# Redesigning a minibinder for a ribose ABC transporter permease

The target was a *Haematospirillum* protein annotated as a ribose ABC transporter permease, possibly just one domain of it. The binding site spanned several β-strands and their neighbouring loops, mixing hydrophobic side chains with polar and charged ones.

Target sequence: MHIPVQVSFHGVDHSDSVKQKVHDKVAKLGRFCPDIISCRVTIGKQRKSPHVEYHKGEPFQVGIDVAVPGDVLVVQRGPHESDGGEDIAIALRDAFEAMSRKVRSYADRRRA

Starting binder, 76 residues: PSPRETIADSLRRLARLVRRPKDPRNRERVREAAGEASLRLLDARDELARRGRVSEEDEEAVFRGLIAKVAALAAQ

Modelled complex:
Amino acid sequence: MHIPVQVSFHGVDHSDSVKQKVHDKVAKLGRFCPDIISCRVTIGKQRKSPHVEYHKGEPFQVGIDVAVPGDVLVVQRGPHESDGGEDIAIALRDAFEAMSRKVRSYADRRRA
Amino acid sequence: PSPRETIADSLRRLARLVRRPKDPRNRERVREAAGEASLRLLDARDELARRGRVSEEDEEAVFRGLIAKVAALAAQ
């Protein structure tokens, strides 16, 4: 079972380590929900919300888009307050935990 | 140098595959092509949002509908 995954970096350097972590997390989602068609993960400073202002020097932001039949599940997670060690791994974990909940909700709706 | 595969290229490939007989190998190819097309649509959404060409609400509605239809072809 292979889900097309794309990782995009905006305003930050590419990282093979991060890409591998993303692929691992998507594989776990795919085992739970075989209906997933693709996953796109965006890492960096991509913000379009009118109520959230972007400030220079802010930590990473993570977005996840999961395409499923009939819907696109979307998660956005912002930076942590823990400054000196802003950790993309923590942001990824938080984003994928939120996505797991959305995927579970979707799967429950399709089974009902 | 040309950009990566265009949306039109991805959709054309998907359309060709969907017209073929439904056997396990072709279903896998349709699923893979649908996944690739959905990624191209997500790229377009992000590009238009960066240019300020659509609001976040309008952008999501248009692209969600298109991506959902593309993904539904993989389920058939």

The binder's second helix lay across target Gln6, Ser38, Arg40 and Asp65, while its third covered target Ile37 and the stretch from Val68 to Val72. Every structure and effect described here was computed rather than measured.

A script made each variant from the best design so far, the incumbent. Changes were carried forward only if they improved predicted binding.

## Asp43Gln

Binder Asp43, on the second helix, formed a hydrogen bond with target Gln6 and a salt bridge with target Arg40. Predicted affinity for Asp43Gln came out improved, and this variant became the incumbent.

Glutamine kept the hydrogen bond and rested against target Arg40. Nearby, binder Arg45 moved away from that arginine's like charge and binder Arg50 reached target His10, although binder Arg40 lost its bond to Gln6. Position 43 apparently did not need a negative charge.

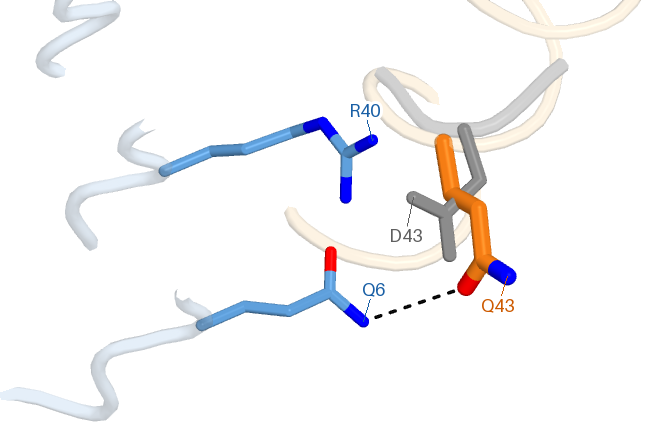
Asp43Gln beside target Gln6 and Arg40, with the old side chain in gray, the new one in orange and target residues in blue. Throughout, dashed lines are the polar contacts of just the one model drawn; the text follows the consensus of the predictions, so the two can differ.

## Leu39Ile

Binder Leu39, also on the second helix, nestled among target Pro4, Gln6, Ser38 and Arg40. Benchmarked against the incumbent, Leu39Ile ranked far lower for predicted binding.

Isoleucine reached only Pro4, and binder Gln43 lost both its contacts. Branching closer to the backbone than leucine does, isoleucine may have fitted this surface less well.

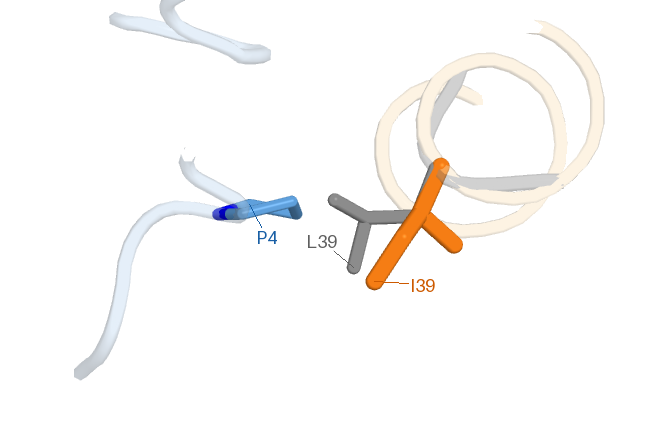
Leu39Ile near target Pro4, with the old binder laid onto the new pose.

## Ala34Pro

Binder Ala34 sat within the second helix, just grazing target Ile37. What Ala34Pro did was sharply reduce predicted binding.

The variant could not be placed reliably on the target. Proline lacks the backbone NH needed for helical hydrogen bonding, so it probably distorted the helix.

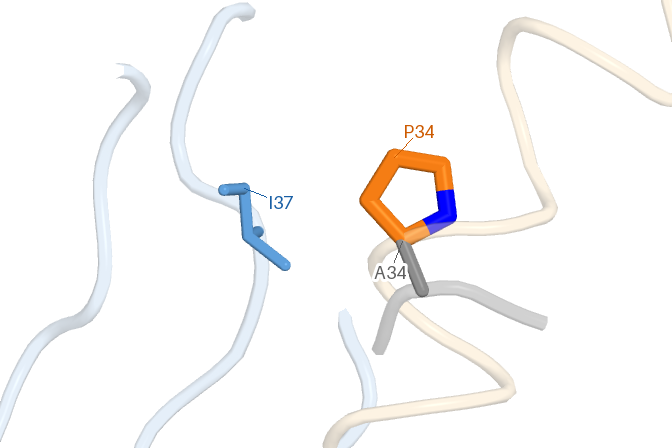
Ala34Pro beside target Ile37.

## Asp46Phe/Glu60Lys

Binder Asp46, on the second helix, made salt bridges with target Arg40 and Arg47 while lying near target Asp65. Binder Glu60, on the third, also paired with Arg47. Through Asp46Phe/Glu60Lys, modelled affinity fell steeply.

Neither new residue held a consistent contact, and the binder shifted. Removing two acids opposite arginines was the likely cost, though their shares could not be separated.

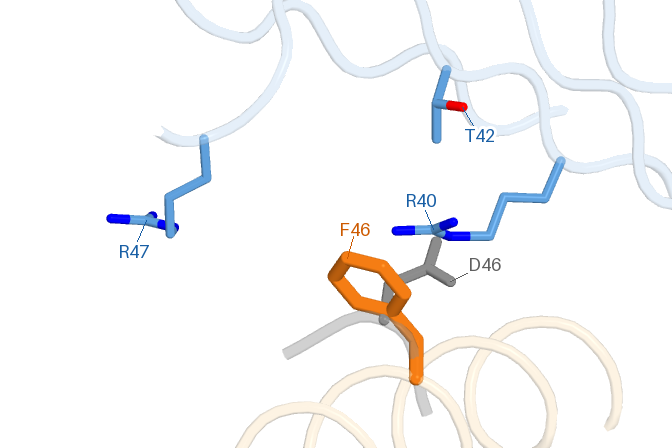
Asp46Phe with target Arg40, Thr42 and Arg47.

## Ser38Leu/Ala74Glu

Binder Ser38, on the second helix, hydrogen-bonded to the target's own Ser38, and binder Ala74, on the third, touched target Ile37. Under Ser38Leu/Ala74Glu, predicted binding was far worse.

Leucine met target Ile37 and Ala67, glutamate found no lasting partner, and the binder moved enough to bring its Ala15 against target Gly70. Either losing the hydrogen bond or placing a charge beside hydrophobic Ile37 could have hurt.

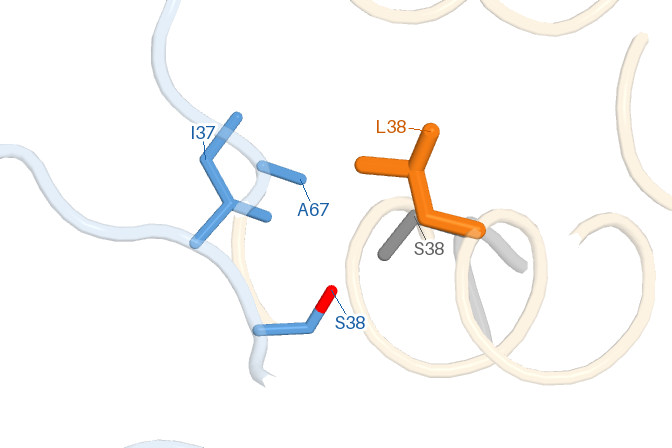
Ser38Leu among target Ile37, Ser38 and Ala67.

## Glu60Phe/Ala71Trp

On the binder's third helix, Glu60 paired with target Arg47, and Ala71 tucked against target Ile37, Ala67 and Val68. The predicted effect of Glu60Phe/Ala71Trp was much weaker binding.

No dependable arrangement of the complex emerged. Tryptophan was plausibly too large for the alanine's space, though the missing salt bridge may have contributed.

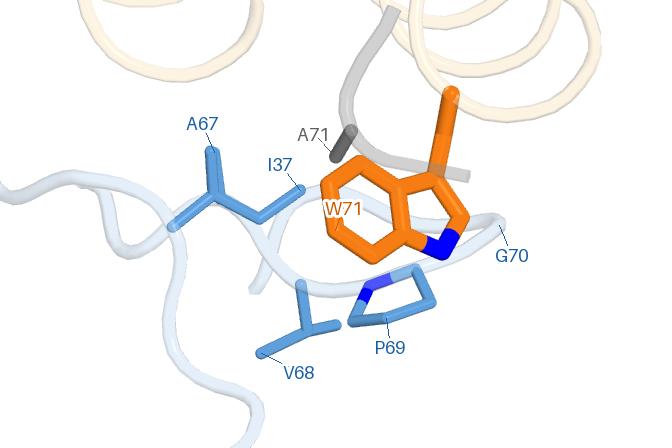
Ala71Trp with target Ile37 and Ala67 through Gly70.

## Ser38Leu

This variant changed only binder Ser38, the hydrogen-bond partner of target Ser38. Computed affinity for Ser38Leu was severely compromised.

The binder's position became uncertain. Leucine was therefore damaging even without Ala74Glu, suggesting that this spot needed serine's hydroxyl, its small size or both.

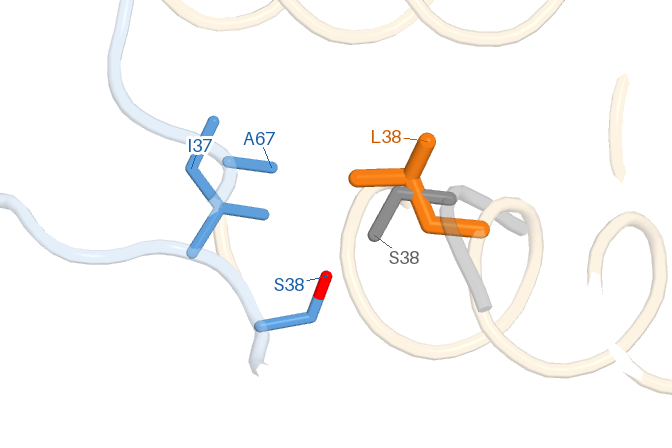
Ser38Leu as a single change, with target Ile37, Ser38 and Ala67.

## Leu39Phe/Ala49Arg

Binder Leu39 contacted target Pro4, Gln6, Ser38 and Arg40, while Ala49, farther along the same helix, touched target Arg47. Compared with the incumbent, Leu39Phe/Ala49Arg ranked lower for predicted binding.

Phenylalanine kept leucine's partners and added target Val5 and Cys39, but Arg49 only skimmed target Gln46, and binder Arg31 left target Ile37. The ring may have displaced other packing, or the new arginine may have been repelled by Arg47.

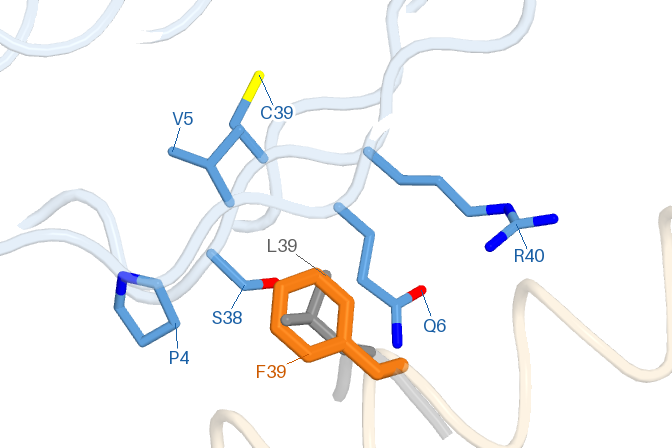
Leu39Phe against target Pro4 through Gln6 and Ser38 through Arg40.

## Arg64His/Ala68Ile

On the third helix, binder Arg64 leaned on target Val72. Binder Ala68 touched target Gly70 and Asp71, sharing a backbone hydrogen bond with the glycine. With Arg64His/Ala68Ile, modelled affinity held roughly steady, and the incumbent stayed.

Both replacements kept their packing partners, although the backbone bond disappeared. Binder Arg45 and Asp46 also lost contact with target Arg47, hinting that this arginine was a dispensable partner.

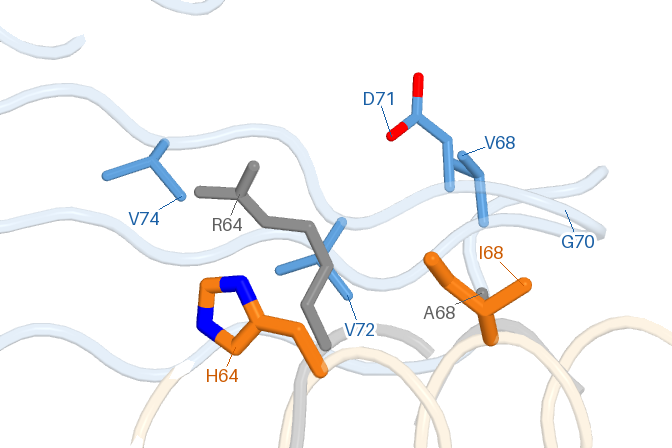
Arg64His/Ala68Ile near target Gly70, Asp71 and Val72.

## Arg31Asp

Binder Arg31 reached from the second helix to hydrogen-bond with the backbone of target Pro34 and Ile36, lying against target Met1 and Ile37. Under Arg31Asp, expected binding was much worse.

The binder had no well-defined placement. Short and negative, aspartate cannot donate hydrogen bonds to backbone carbonyls, so the change probably removed an anchor.

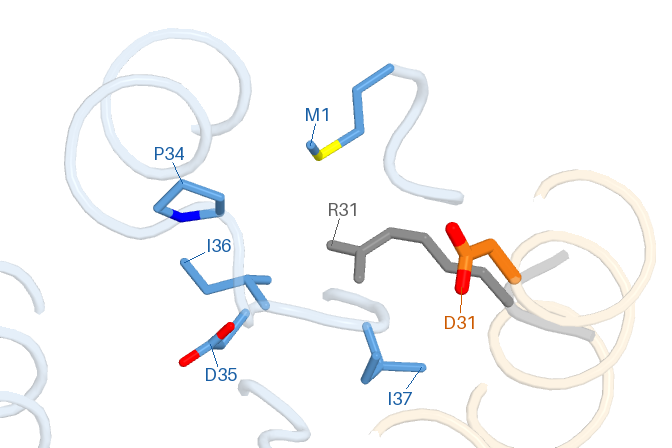
Arg31Asp laid onto the earlier design's pose, with target Met1 and Pro34 through Ile37.

## Asp46Pro

Binder Asp46 bridged target Arg40 and Arg47. The computed effect of Asp46Pro was far weaker binding.

Proline made no stable contact, and the binder slid, breaking the hydrogen bond between the two Ser38 residues. Lost charge pairing and a strained helix were both plausible causes.

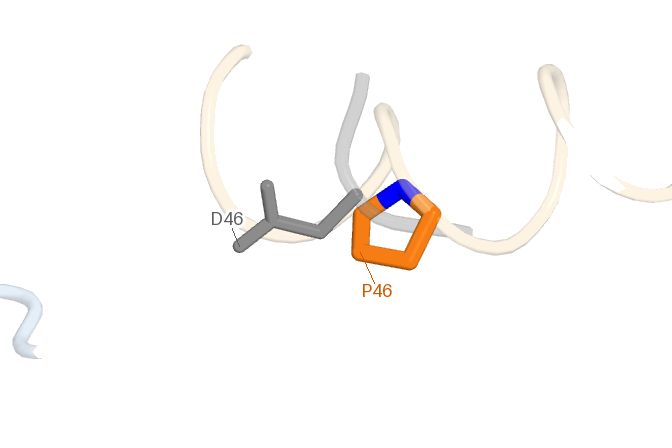
Asp46Pro with the old binder laid onto the new pose and no target residue close enough to draw.

## Arg31Lys/Leu39Ile

Binder Arg31 held the target backbone at Pro34 and Ile36, while binder Leu39 covered target Pro4, Gln6, Ser38 and Arg40. Predicted affinity for Arg31Lys/Leu39Ile was heavily compromised.

In a shifted complex, lysine kept the Pro34 bond and gained a salt bridge to target Asp35, but lost Ile36 and Ile37. Isoleucine again reached only Pro4. Since Leu39Ile had been very costly alone, lysine's own effect remained unclear.

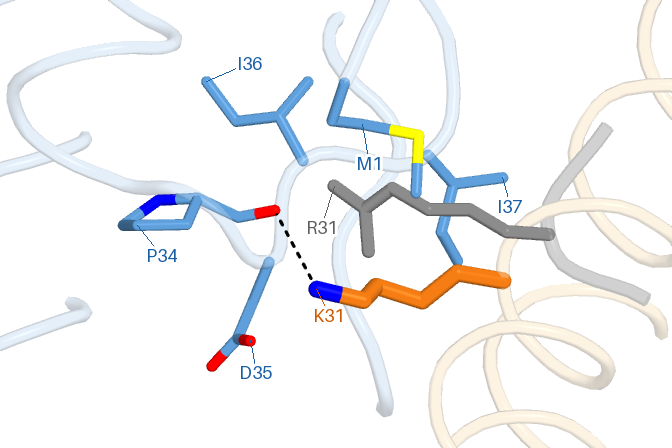
Arg31Lys with target Met1, Pro34, Asp35, Ile36 and Ile37.

## Ile67Leu

Binder Ile67, on the third helix, rested on target Val72. Set against the incumbent, Ile67Leu ranked far lower for modelled binding.

Leucine kept Val72 and added target Ala67, but the binder moved and its Arg31 lost both backbone bonds and its contact with Ile37. Isoleucine's shape may have helped hold the orientation that this distant anchor required.

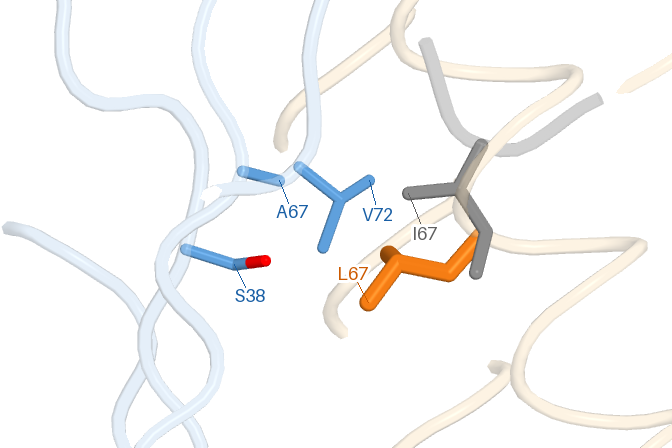
Ile67Leu near target Ser38, Ala67 and Val72.

## Asp46Ser

Binder Asp46 lay between attractive target Arg40 and Arg47 and like-charged target Asp65. What Asp46Ser did was reduce predicted binding.

Serine only brushed target Gln6, and the binder repositioned, losing contacts at its Ser38 and Leu39. Every replacement of Asp46 had now come with a shift, suggesting that its charge helped align the helix.

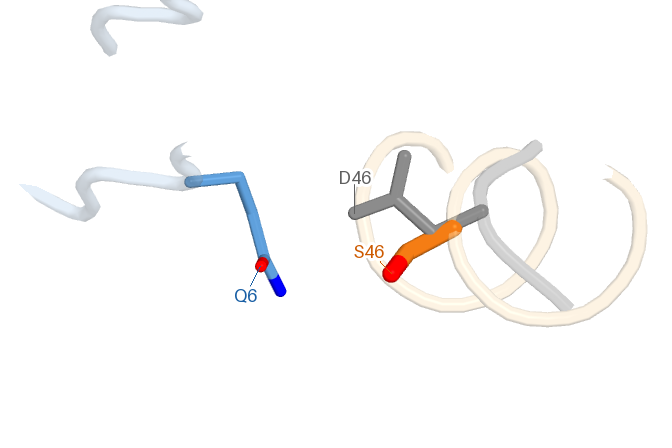
Asp46Ser near target Gln6, with the old binder laid onto the new pose.

## Gly52Trp/Ala71Tyr

Binder Gly52, in a loop, scarcely reached target Lys48, while binder Ala71 fitted against target Ile37, Ala67 and Val68. Through Gly52Trp/Ala71Tyr, computed affinity dropped sharply.

The complex was too uncertain to yield contacts. As with tryptophan, a large ring at position 71 probably crowded the interface, although replacing a flexible loop glycine could also have mattered.

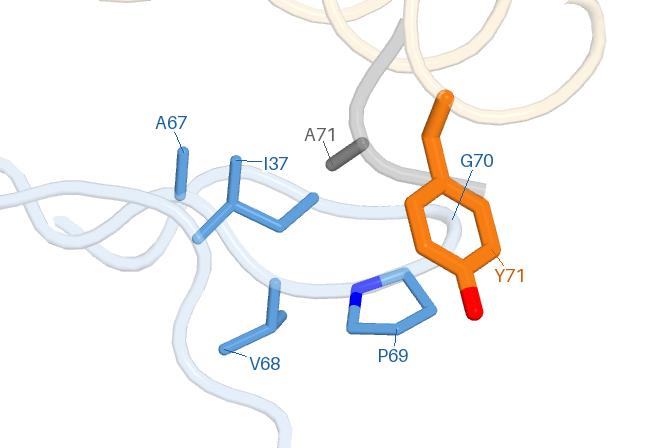
Ala71Tyr with target Ile37 and Ala67 through Gly70.

## Leu42Val/Ala75Phe

Binder Leu42, on the second helix, lay over target Arg40 and Asp65, and binder Ala75, near the end of the third, touched target Pro69. Under Leu42Val/Ala75Phe, predicted binding was far worse.

Phenylalanine still met Pro69, but valine reached only target Arg40, which lost its packing with binder Leu39 and Gln43. The shorter side chain may have left a gap, though neither change was tested alone.

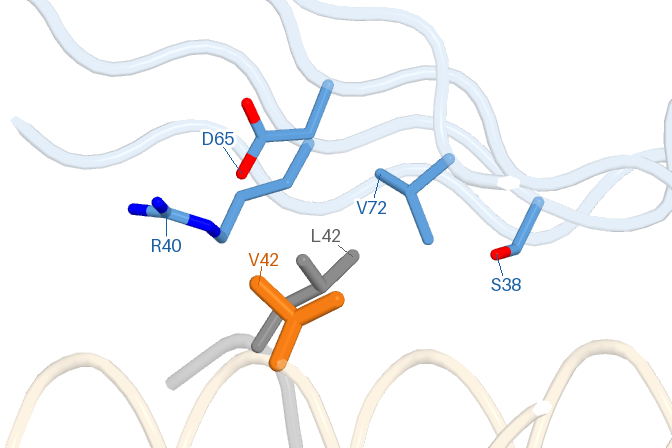
Leu42Val with target Ser38, Arg40, Asp65 and Val72.

## Leu42Phe/Gln43His

Binder Leu42 covered target Arg40 and Asp65, while its neighbour Gln43 bonded to target Gln6 and touched the same arginine. The predicted effect of Leu42Phe/Gln43His was stronger binding, making this the new incumbent.

Phenylalanine kept both partners and extended to target Ala67 and Val72, whereas histidine made only glancing contact with Gln6 and Arg40. The ring's reach onto hydrophobic surface was a plausible explanation, but the gain could be credited only to the pair.

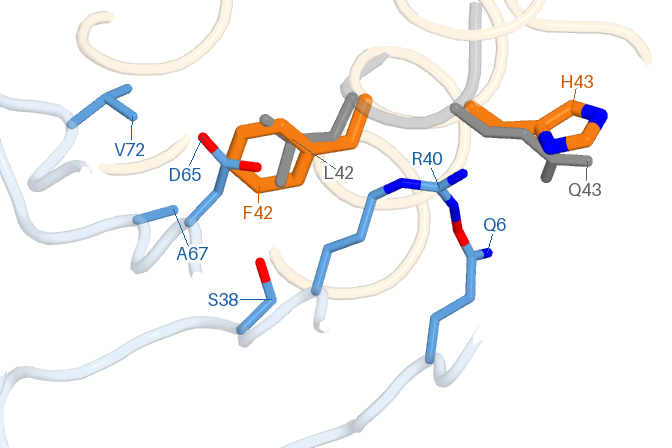
Leu42Phe/Gln43His with target Gln6, Arg40, Asp65, Ala67 and Val72.

## Leu39Ile/Ala75Leu

In the new incumbent, binder Leu39 touched target Pro4, Gln6 and Ser38, and binder Ala75 met target Pro69. Modelled affinity for Leu39Ile/Ala75Leu was compromised.

This time isoleucine retained the old partners, and Leu75 added target Arg110 to Pro69. The contacts did not explain the decline, although it matched the direction of earlier Leu39Ile variants.

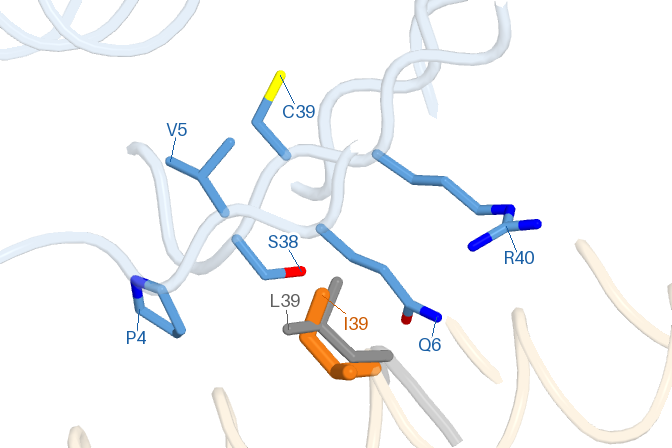
Leu39Ile with target Pro4 through Gln6 and Ser38 through Arg40.

## Ala68Gly

Binder Ala68 sat against target Gly70 and Asp71, with a backbone hydrogen bond to Gly70. Benchmarked against the incumbent, Ala68Gly ranked about equally for predicted binding and was not kept.

Glycine preserved the hydrogen bond while giving up the packing, so alanine's methyl group probably contributed little.

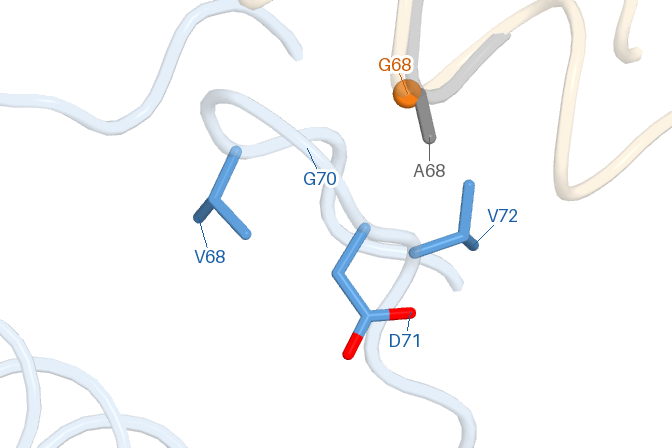
Ala68Gly near target Val68, Gly70, Asp71 and Val72.

## The final design: Leu42Phe/Asp43His

The best design was the Leu42Phe/Gln43His variant, in which position 43 had passed from aspartate through glutamine to histidine. It differed from the starting binder at just two positions, yet was predicted to bind far better, with a confidently modelled interface.

Final sequence: PSPRETIADSLRRLARLVRRPKDPRNRERVREAAGEASLRLFHARDELARRGRVSEEDEEAVFRGLIAKVAALAAQ

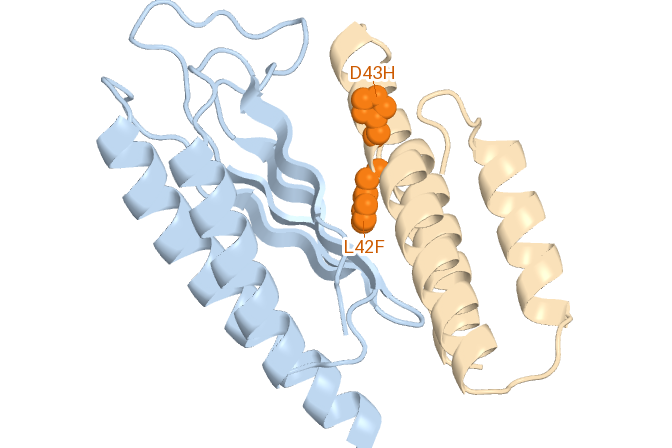
The whole final complex, with the target in pale blue, the binder in pale orange and the changed side chains, Phe42 and His43, as orange spheres.

## What this target wants from a binder

The predictions favored a second helix held by three polar anchors: binder Arg31 donating hydrogen bonds to the target backbone at Pro34 and Ile36, a small Ser38 bonding to target Ser38, and an acidic Asp46 pairing with target Arg40. Between them, they preferred leucine at binder position 39, over target Pro4 and Gln6. The best design also had an aromatic Phe42 reaching target Ala67 and Val72, together with histidine at 43, where an acid appeared unnecessary.

On the binder's third helix, they favored Ile67 against target Val72 and small alanines at 71, 74 and 75 facing target Ile37 and Pro69, although those alanines were only changed in paired variants. Binder positions 64 and 68 tolerated the replacements tried.

The predictions argued against proline in the second helix, an acid at 31, bulk at 38 or probably 71, and removing the charge at 46. Even swapping leucine and isoleucine at 39 or 67 was costly, and extra local contacts were a poor guide when they came with the loss of an anchor elsewhere.